The target is oxidation resistance protein 1, possibly just one domain of it.

Target sequence: FSLCRHVCRIATLHESFSSQVFGALTSCSLHVSDHFYGTGESLLFRFTPRFQCFNWTGDNLYFIKGNNESLAIGAGDGKFGLWLDGDLYQGRTQSCSTYSNEPLAPREDFVVKTLECWAFI

Starting nanobody, numbered sequentially rather than by an antibody scheme: QVQLVESGGGLVQAGGTLKLSCAASGSISSIDEMAWYRQAPGKQRELVASIDRDGSTYYADSVKGRFTISKDNAENTLYLRMNSLKPEDTAVYYCKAANSYGYYYEEYWGQGTQVTVSS

Modelled complex:
């Protein structure tokens, strides 16, 4: 997670039980924060049943919040778009008002098989 | 456990000024962000302005340069100063506060205050 905090602009997840691929493109590198940060130049995506991107709706500014206990990307109405625990092992995905996304995985609660982090220079 | 109470709405002529207040009480030290939203009849609620814990602000394009959001941490009060008001600013204005702890996310909303701008 520390490496992702310093360089990652794209987080791609491989969900363990369904082999689903989904993730987020962020507007800035991930870092530790006690509040939400980032910009609307961000999105959530999934590949199944087909490739879809969920762009910022303008409804709120809840883009990124991350610390040693969790990482959240997108929020609203009591839900997170994409949430990962501090060990990057378990996660949760729900519709949220930041992106008006569909859940990114077949089940709201998922286990991470692989996390890939990509950076832009 | 957070209560929000808006005040300061009313009827004003176009070009006029209003200042909205939102008094917060309860467990407010954990709030990540506070914001003003508005909803005109027959339209979806829209974000007007927000201010985070660090004091960073955001404004919708429709209100930039005319509205100013601010927060008084000593009095736990959020403000929206609205200058150069237009008839299209007519709406119910809502105060919102949000926080998240671990995997918990919470939002708190006020009851709203009516702002009416006559031409």
């Amino acid at each position: 997670f520390s490496l992702c905090r310093h360089v990652c602009r794209i987080a791609t997840l491989h969900e363990s039980f369904s082999s689903q691929v989904f993730g987020a493109l962020t507007s800035c590198s991930l870092h530790v924060s006690d509040h939400f940060y980032g910009t609307g130049e961000s999105l959530l995506f999934r590949f199944t049943p087909r490739f879809q991107c969920f762009n910022w709706t303008g409804d709120n500014l809840y883009f990124i919040k991350g610390n040693n206990e969790s990482l959240a990307i997108g929020a609203g109405d009591g839900k997170f778009g994409l949430w990962l625990d501090g060990d990057l092992y378990q996660g949760r995905t729900q519709s949220c008002s930041t992106y008006s996304n569909e859940p990114l995985a077949p089940r709201e609660d998922f286990v991470v098989k692989t996390l890939e982090c990509w950076a832009f220079i | 456990q957070v209560q929000l109470v808006e005040s300061g709405g009313g009827l004003v002529q176009a070009g006029g000024t209003l200042k909205l207040s939102c008094a917060a009480s309860g467990s407010i030290s954990s709030i990540d962000e506070m914001a003003w939203y508005r909803q005109a009849p027959g339209k979806q609620r829209e974000l007007v302005a927000s201010i985070d814990r660090d004091g960073s602000t955001y404004y919708a394009d429709s209100v930039k340069g005319r509205f100013t959001i601010s927060k008084d941490n000593a009095e736990n009060t959020l403000y929206l100063r609205m200058n150069s008001l237009k008839p299209e600013d007519t709406a119910v204005y809502y105060c919102k506060a949000a926080n998240s702890y671990g995997y918990y996310y919470e939002e708190y909303w006020g009851q709203g205050t009516q702002v009416t701008v006559s031409s």

Every structure and outcome here comes from computation, not measurement.

We begin with Asp54Gly in the binder's CDR2, where the aspartate hydrogen-bonds to the target's His35. Set against the starting design, our first running best, this candidate is predicted to underperform. Glycine makes no lasting contact, and the binder also loses Asp32's packing on His35 and Arg53's salt bridge to the target's Asp34. A side chain at 54 probably helps steady this whole patch.

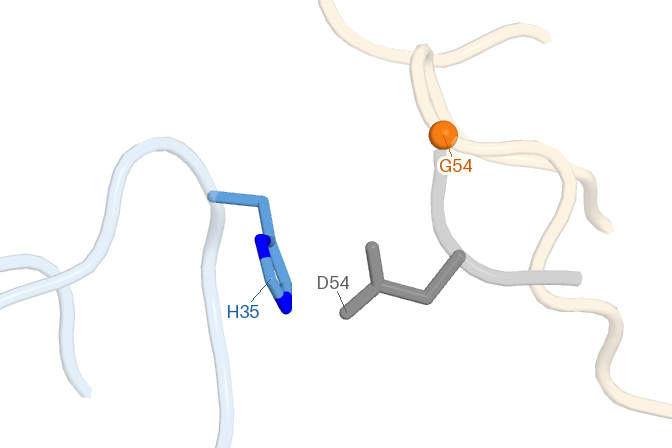
Asp54Gly beside the target's His35, with the old side chain gray, the new one orange and the target's residues blue. Each close-up shows one of several predicted models, with close polar atoms joined by dashes; the text follows the consensus of the predictions, so the two can differ.

Next comes Tyr104His in CDR3, replacing a tyrosine that only grazes the target's Phe80. The predicted verdict is that binding worsens. The model cannot place this candidate reliably on the target, and so small an original contact does not explain why.

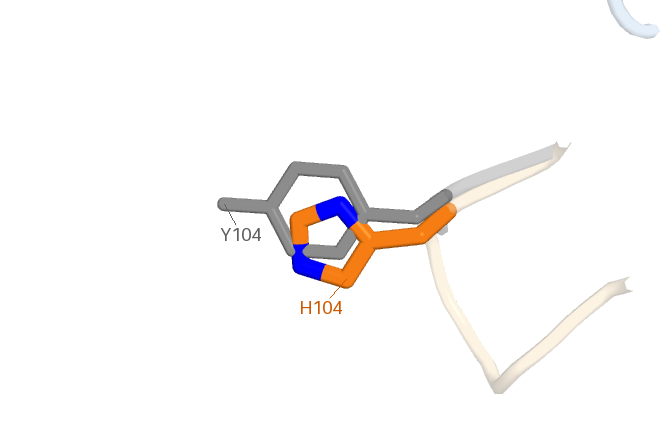
Tyr104His, with no target residue near enough to be drawn.

Tyr58Arg changes a CDR2 ring that rests against the target's Trp56 and Leu61. Per the model, the swap probably impairs recognition severely. No trustworthy arrangement of the complex emerges. A flexible, charged side chain is likely a poor substitute for a ring on this hydrophobic surface.

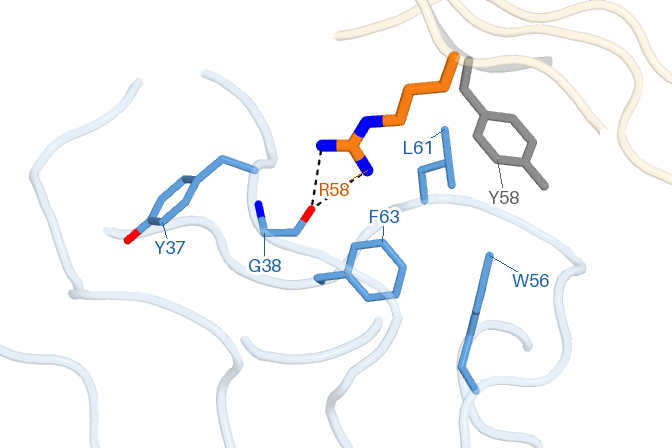
Tyr58Arg near the target's Trp56 and Leu61, with its Tyr37, Gly38 and Phe63 also drawn.

Consider Arg53Ser together with Tyr58Trp, both in CDR2. The arginine forms a salt bridge with the target's Asp34, and the tyrosine lies on its Trp56 and Leu61. Relative to the running best, predicted affinity is about unchanged, and neither swap is kept. Ser53 just brushes His35, while Trp58 preserves the tyrosine's packing. The salt bridge may be dispensable, or the larger ring may offset its loss.

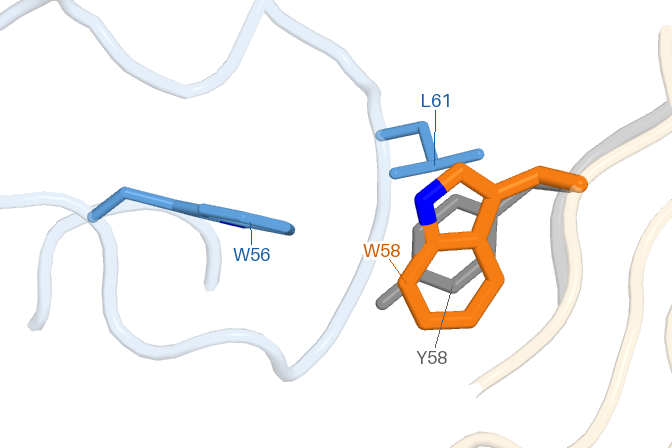
Tyr58Trp with the target's Trp56 and Leu61.

The next candidate pairs Tyr58Trp with Tyr103Glu in CDR3. Tyr58 contacts the target's Trp56 and Leu61, and Tyr103 leans on its Trp83. This variant is predicted to bind better, and it becomes the running best with both swaps. Trp58 keeps the same partners, while Glu103 stays against Trp83 and adds a salt bridge to the target's Arg92. The binder's Arg53 now packs on His35, and its Gly102 backbone hydrogen-bonds to the target's Ser70. The new charge pair is a plausible contributor, though this comparison cannot divide the credit.

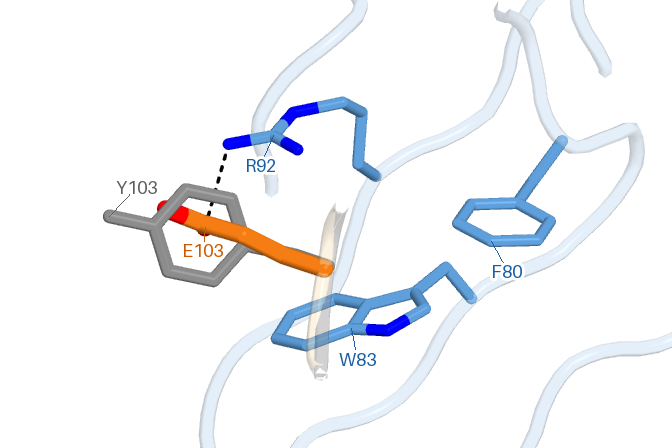
Tyr103Glu among the target's Phe80, Trp83 and Arg92.

Now take Trp58Tyr with Tyr105Glu. Trp58 covers the target's Trp56 and Leu61, while Tyr105, in CDR3, lies against its Tyr62, Phe80 and the loop from Ala75 to Gly78. In the prediction, the pair appears highly detrimental to binding, and the model finds no dependable way to dock the candidate. Since the starting design accommodates Tyr58, suspicion falls on Glu105, which removes a broad ring and brings negative charge toward the target's Asp77. That swap is not tested alone, however.

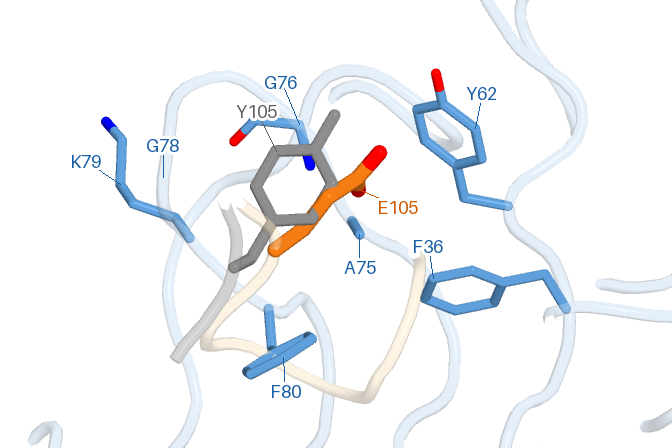
Tyr105Glu, laid onto the earlier design's pose, among the target's Phe36, Tyr62, Ala75, Gly76, Gly78, Lys79 and Phe80.

Arg53His and Asp54Asn alter neighbors in CDR2. Arg53 hydrogen-bonds to the backbone of the target's Asp34 and packs on His35, to which Asp54 also hydrogen-bonds. This candidate is expected to fall short of the running best. Neither new residue holds a stable contact, the binder's Asp32 and Asp52 come away from His35, and its Trp58 leaves Trp56. The loop seems to lose its seating, but either swap could be responsible.

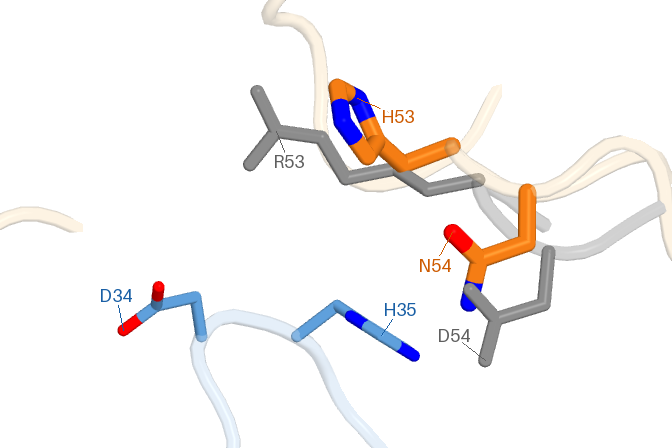
Arg53His and Asp54Asn near the target's Asp34 and His35.

Glu103Ser replaces the glutamate that touches the target's Trp83 and pairs with its Arg92. The computed verdict is weaker binding. Serine still reaches Trp83, but the salt bridge is gone, as are the binder's contacts from Asp32 to His35, Trp58 to Trp56 and Gly102 to Ser70. This single swap suggests that glutamate's charge or length matters here.

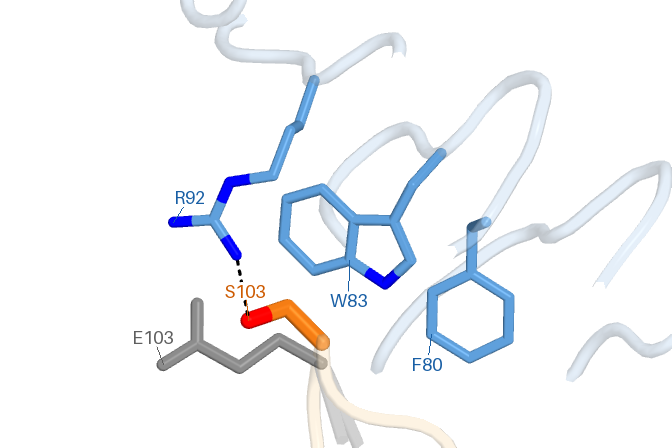
Glu103Ser with the target's Phe80, Trp83 and Arg92.

Asp52Glu lengthens a CDR2 side chain that sits against the target's His35. According to the model, it probably impairs recognition. Glu52 only skims His35 and Phe36, and the binder's Asp32, Arg53 and Asp54 all lose their hold on His35. Charge is unchanged, so the extra methylene likely disturbs a close fit.

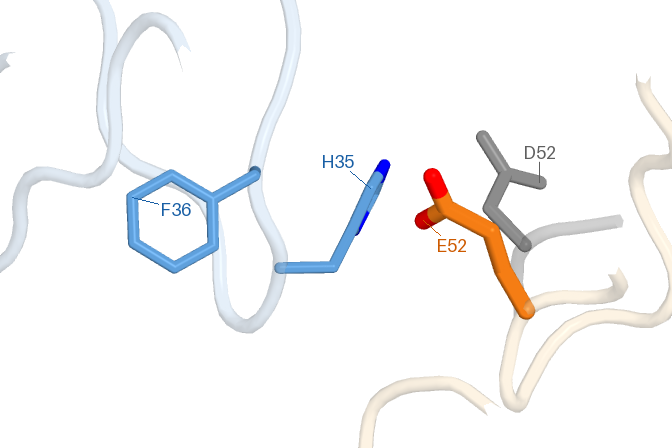
Asp52Glu beside the target's His35 and Phe36.

Consider Ser100Gly with Glu103Leu, both in CDR3. Ser100 packs on the target's Phe36 and Phe80 and hydrogen-bonds to its Lys65 through backbone and side chain, while Glu103 engages Trp83 and Arg92. Predicted affinity drops sharply. Gly100 retains only the backbone bond, and Leu103 only the Trp83 packing. The binder's Glu33, Arg53 and Gly102 also lose contacts with the target's Tyr62, His35 and Ser70, respectively. Lost polar partners and a floppier loop could both contribute.

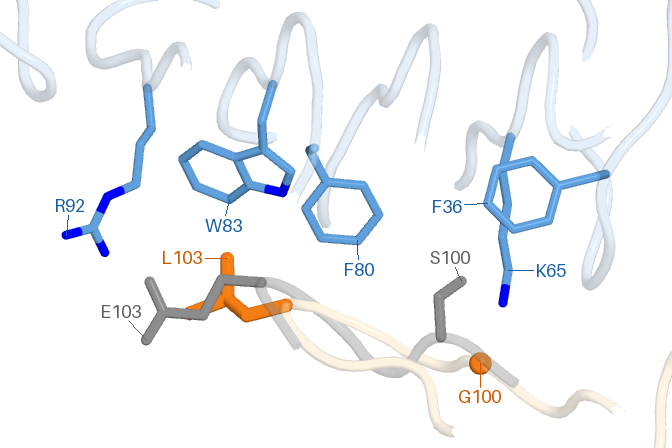
Ser100Gly and Glu103Leu among the target's Phe36, Lys65, Phe80, Trp83 and Arg92.

Ser100Gln comes next with Gly102Asp. The serine contacts the target's Phe36, Phe80 and Lys65, and the glycine's backbone hydrogen-bonds to its Ser70 and Trp83. This variant is predicted to bind much worse, and its position on the target is uncertain. Both swaps add bulk where CDR3 approaches closely, so crowding is plausible, as is the loss of a backbone shape that glycine permits.

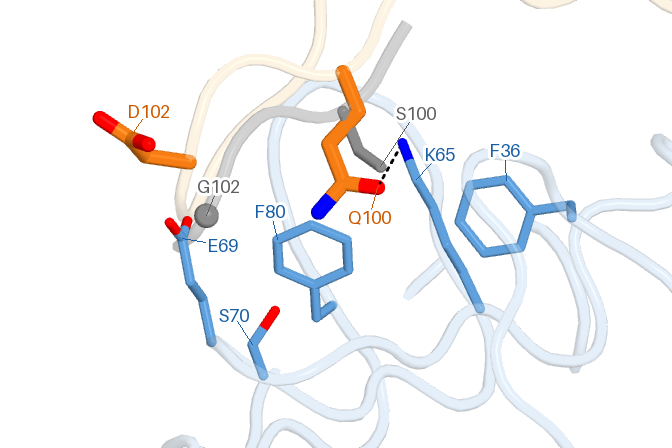
Ser100Gln and Gly102Asp among the target's Phe36, Lys65, Glu69, Ser70 and Phe80.

Asp54Arg reverses the charge of a residue hydrogen-bonded to the target's His35. The swap appears inconsequential for predicted binding, and Asp54 stays. Arginine hydrogen-bonds to His35, packs on it and forms a salt bridge with the target's Asp34, but the binder's Asp32, Asp52 and Arg53 stop packing on His35. Gains and losses seem to cancel. Recalling glycine and asparagine at 54, we can infer that keeping hold of His35 matters more than the sign of the charge.

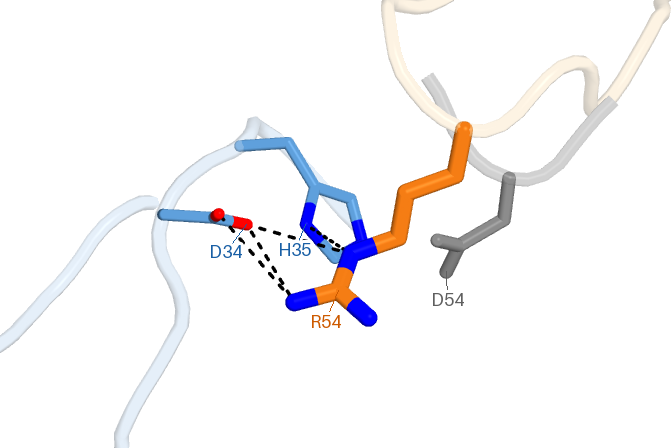
Asp54Arg with the target's Asp34 and His35.

The next candidate combines Asp52Asn in CDR2 with Ala98Leu in CDR3. Asp52 rests on the target's His35, and Ala98 on its Tyr62. The pair is predicted to outperform the running best, and both swaps are carried forward. Asn52 keeps the His35 contact, while Leu98 spans Tyr62 and Phe36. The binder's Tyr105 gains hydrogen bonds to the backbone of the target's Gly76 and Asp77, although packing lapses between Arg53 and His35, Lys96 and Tyr62, and Ser100 and Phe80. Leucine may fill space between the aromatic rings, and asparagine sheds a charge without adding length. Neither is tested separately.

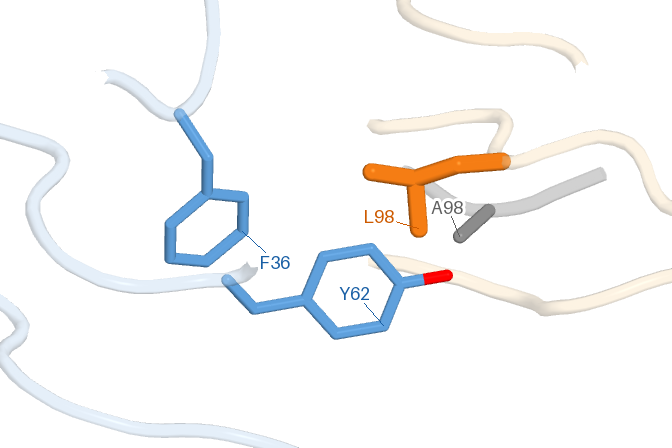
Ala98Leu with the target's Phe36 and Tyr62.

We return to Arg53His, now on its own, at a point where the arginine makes only glancing contact with the target's Asp34. Predicted binding is greatly improved, and His53 joins the running best. The histidine packs on the target's His35, the binder's Asp32 hydrogen-bonds to that same ring, and its Gly102 backbone bonds to the target's Lys65 and Asn67. In exchange, Asn52 leaves His35, and Lys65 loses its salt bridge with Asp32 and its side-chain bond from Ser100. A compact ring probably suits His35 in this setting. The earlier His53 candidate carried Asn54 and lacked Asn52 and Leu98, so context evidently matters.

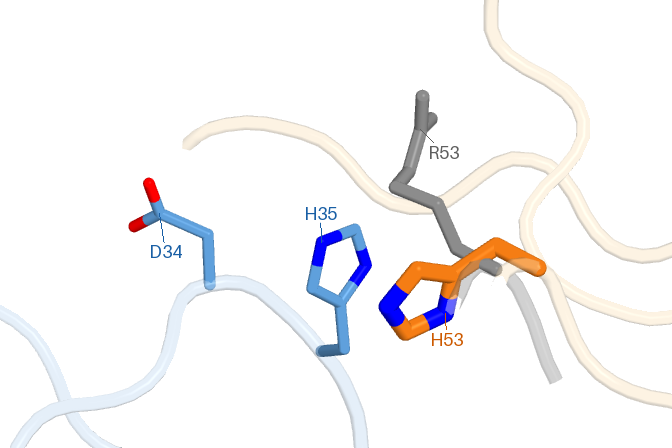
Arg53His beside the target's Asp34 and His35.

Glu33Tyr in CDR1 is paired with Leu98Phe in CDR3. Glu33 lightly touches the target's Leu61 and Tyr62, and Leu98 packs on its Phe36 and Tyr62. Per the model, these swaps probably do great harm to recognition. Both new rings pack on their predecessors' partners, Ser100 regains bonds to Lys65, and Glu103 settles on Trp83. Yet the binder's backbone bonds from Gly102 to Lys65 and Asn67, and from Glu103 to the target's Glu69, disappear. The added bulk may shift CDR3, at a cost the new packing cannot repay.

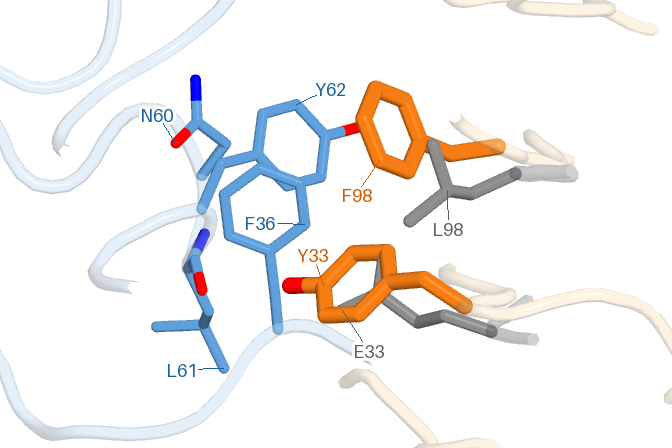
Leu98Phe and Glu33Tyr among the target's Phe36, Asn60, Leu61 and Tyr62.

Consider Ser50Leu, at the base of CDR2, with Tyr104Val in CDR3. The serine only grazes the target's Leu61, and the tyrosine its Lys65. Expected affinity falls far below that of the running best. Leu50 packs on Leu61 and Val104 stays marginal, while the binder loses Leu47's contact with the target's Asn60, Gly102's bond to Asn67 and Glu103's bond to Glu69. Leucine may wedge the surfaces apart, or Tyr104 may support the loop's shape, which would also fit the Tyr104His result.

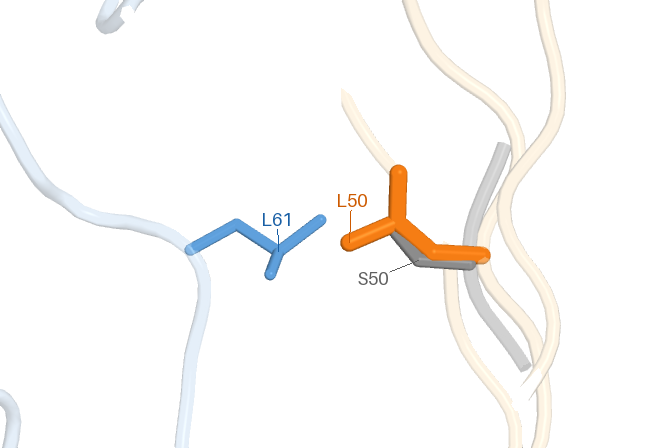
Ser50Leu beside the target's Leu61.

The best design overall is the Arg53His candidate, which also carries Asp52Asn, Tyr58Trp, Ala98Leu and Tyr103Glu. It is predicted to bind far better than the starting design, and its interface is modelled with confidence.

Final sequence: QVQLVESGGGLVQAGGTLKLSCAASGSISSIDEMAWYRQAPGKQRELVASINHDGSTWYADSVKGRFTISKDNAENTLYLRMNSLKPEDTAVYYCKALNSYGEYYEEYWGQGTQVTVSS

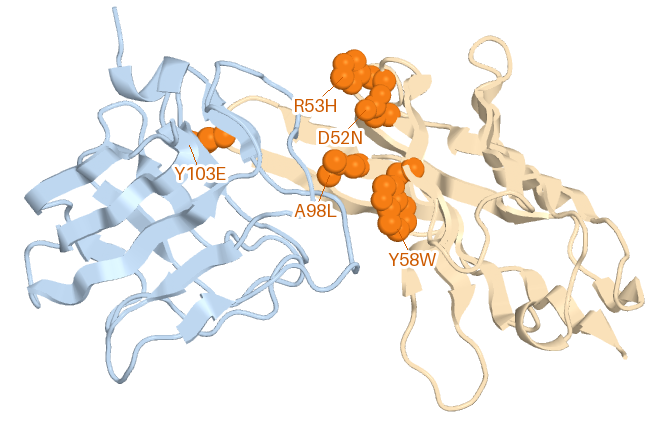
The whole final complex, with the target pale blue, the binder pale orange and the side chains that differ from the start as orange spheres.

What does this target want from a binder? The predictions favor an aromatic residue at binder position 58, over the target's Trp56 and Leu61, supported by framework Leu47 on Asn60 and Leu61 and framework Tyr37 bonding to the Asp59 backbone. Around the target's His35, they favor Asp32 and His53, in the company of a short polar residue at 52 and aspartate at 54.

In CDR3, the preferred combination has leucine at 98 against the target's Phe36 and Tyr62, with Lys96 and Glu107 hydrogen-bonding to Tyr62. Tyr105 lies against the target's Phe36, Phe80 and Ala75 to Lys79 loop, bonding to that loop's backbone. The predictions also favor keeping Ser100, Gly102, Glu103 and Tyr104, with the backbone at 102 and 103 meeting the target's Lys65, Asn67 and Glu69. Glu103's earlier salt bridge to Arg92 is absent from the final model.

The predictions disfavor arginine at 58, glycine at 54, glutamate at 52, serine at 103 and histidine at 104. On the weaker evidence of paired swaps, they also discourage a negative charge at 105 and extra bulk at 33, 50, 100 and 102, or beyond leucine at 98. Added packing appears worth having only when the surrounding contacts, especially those of the CDR3 backbone, largely survive.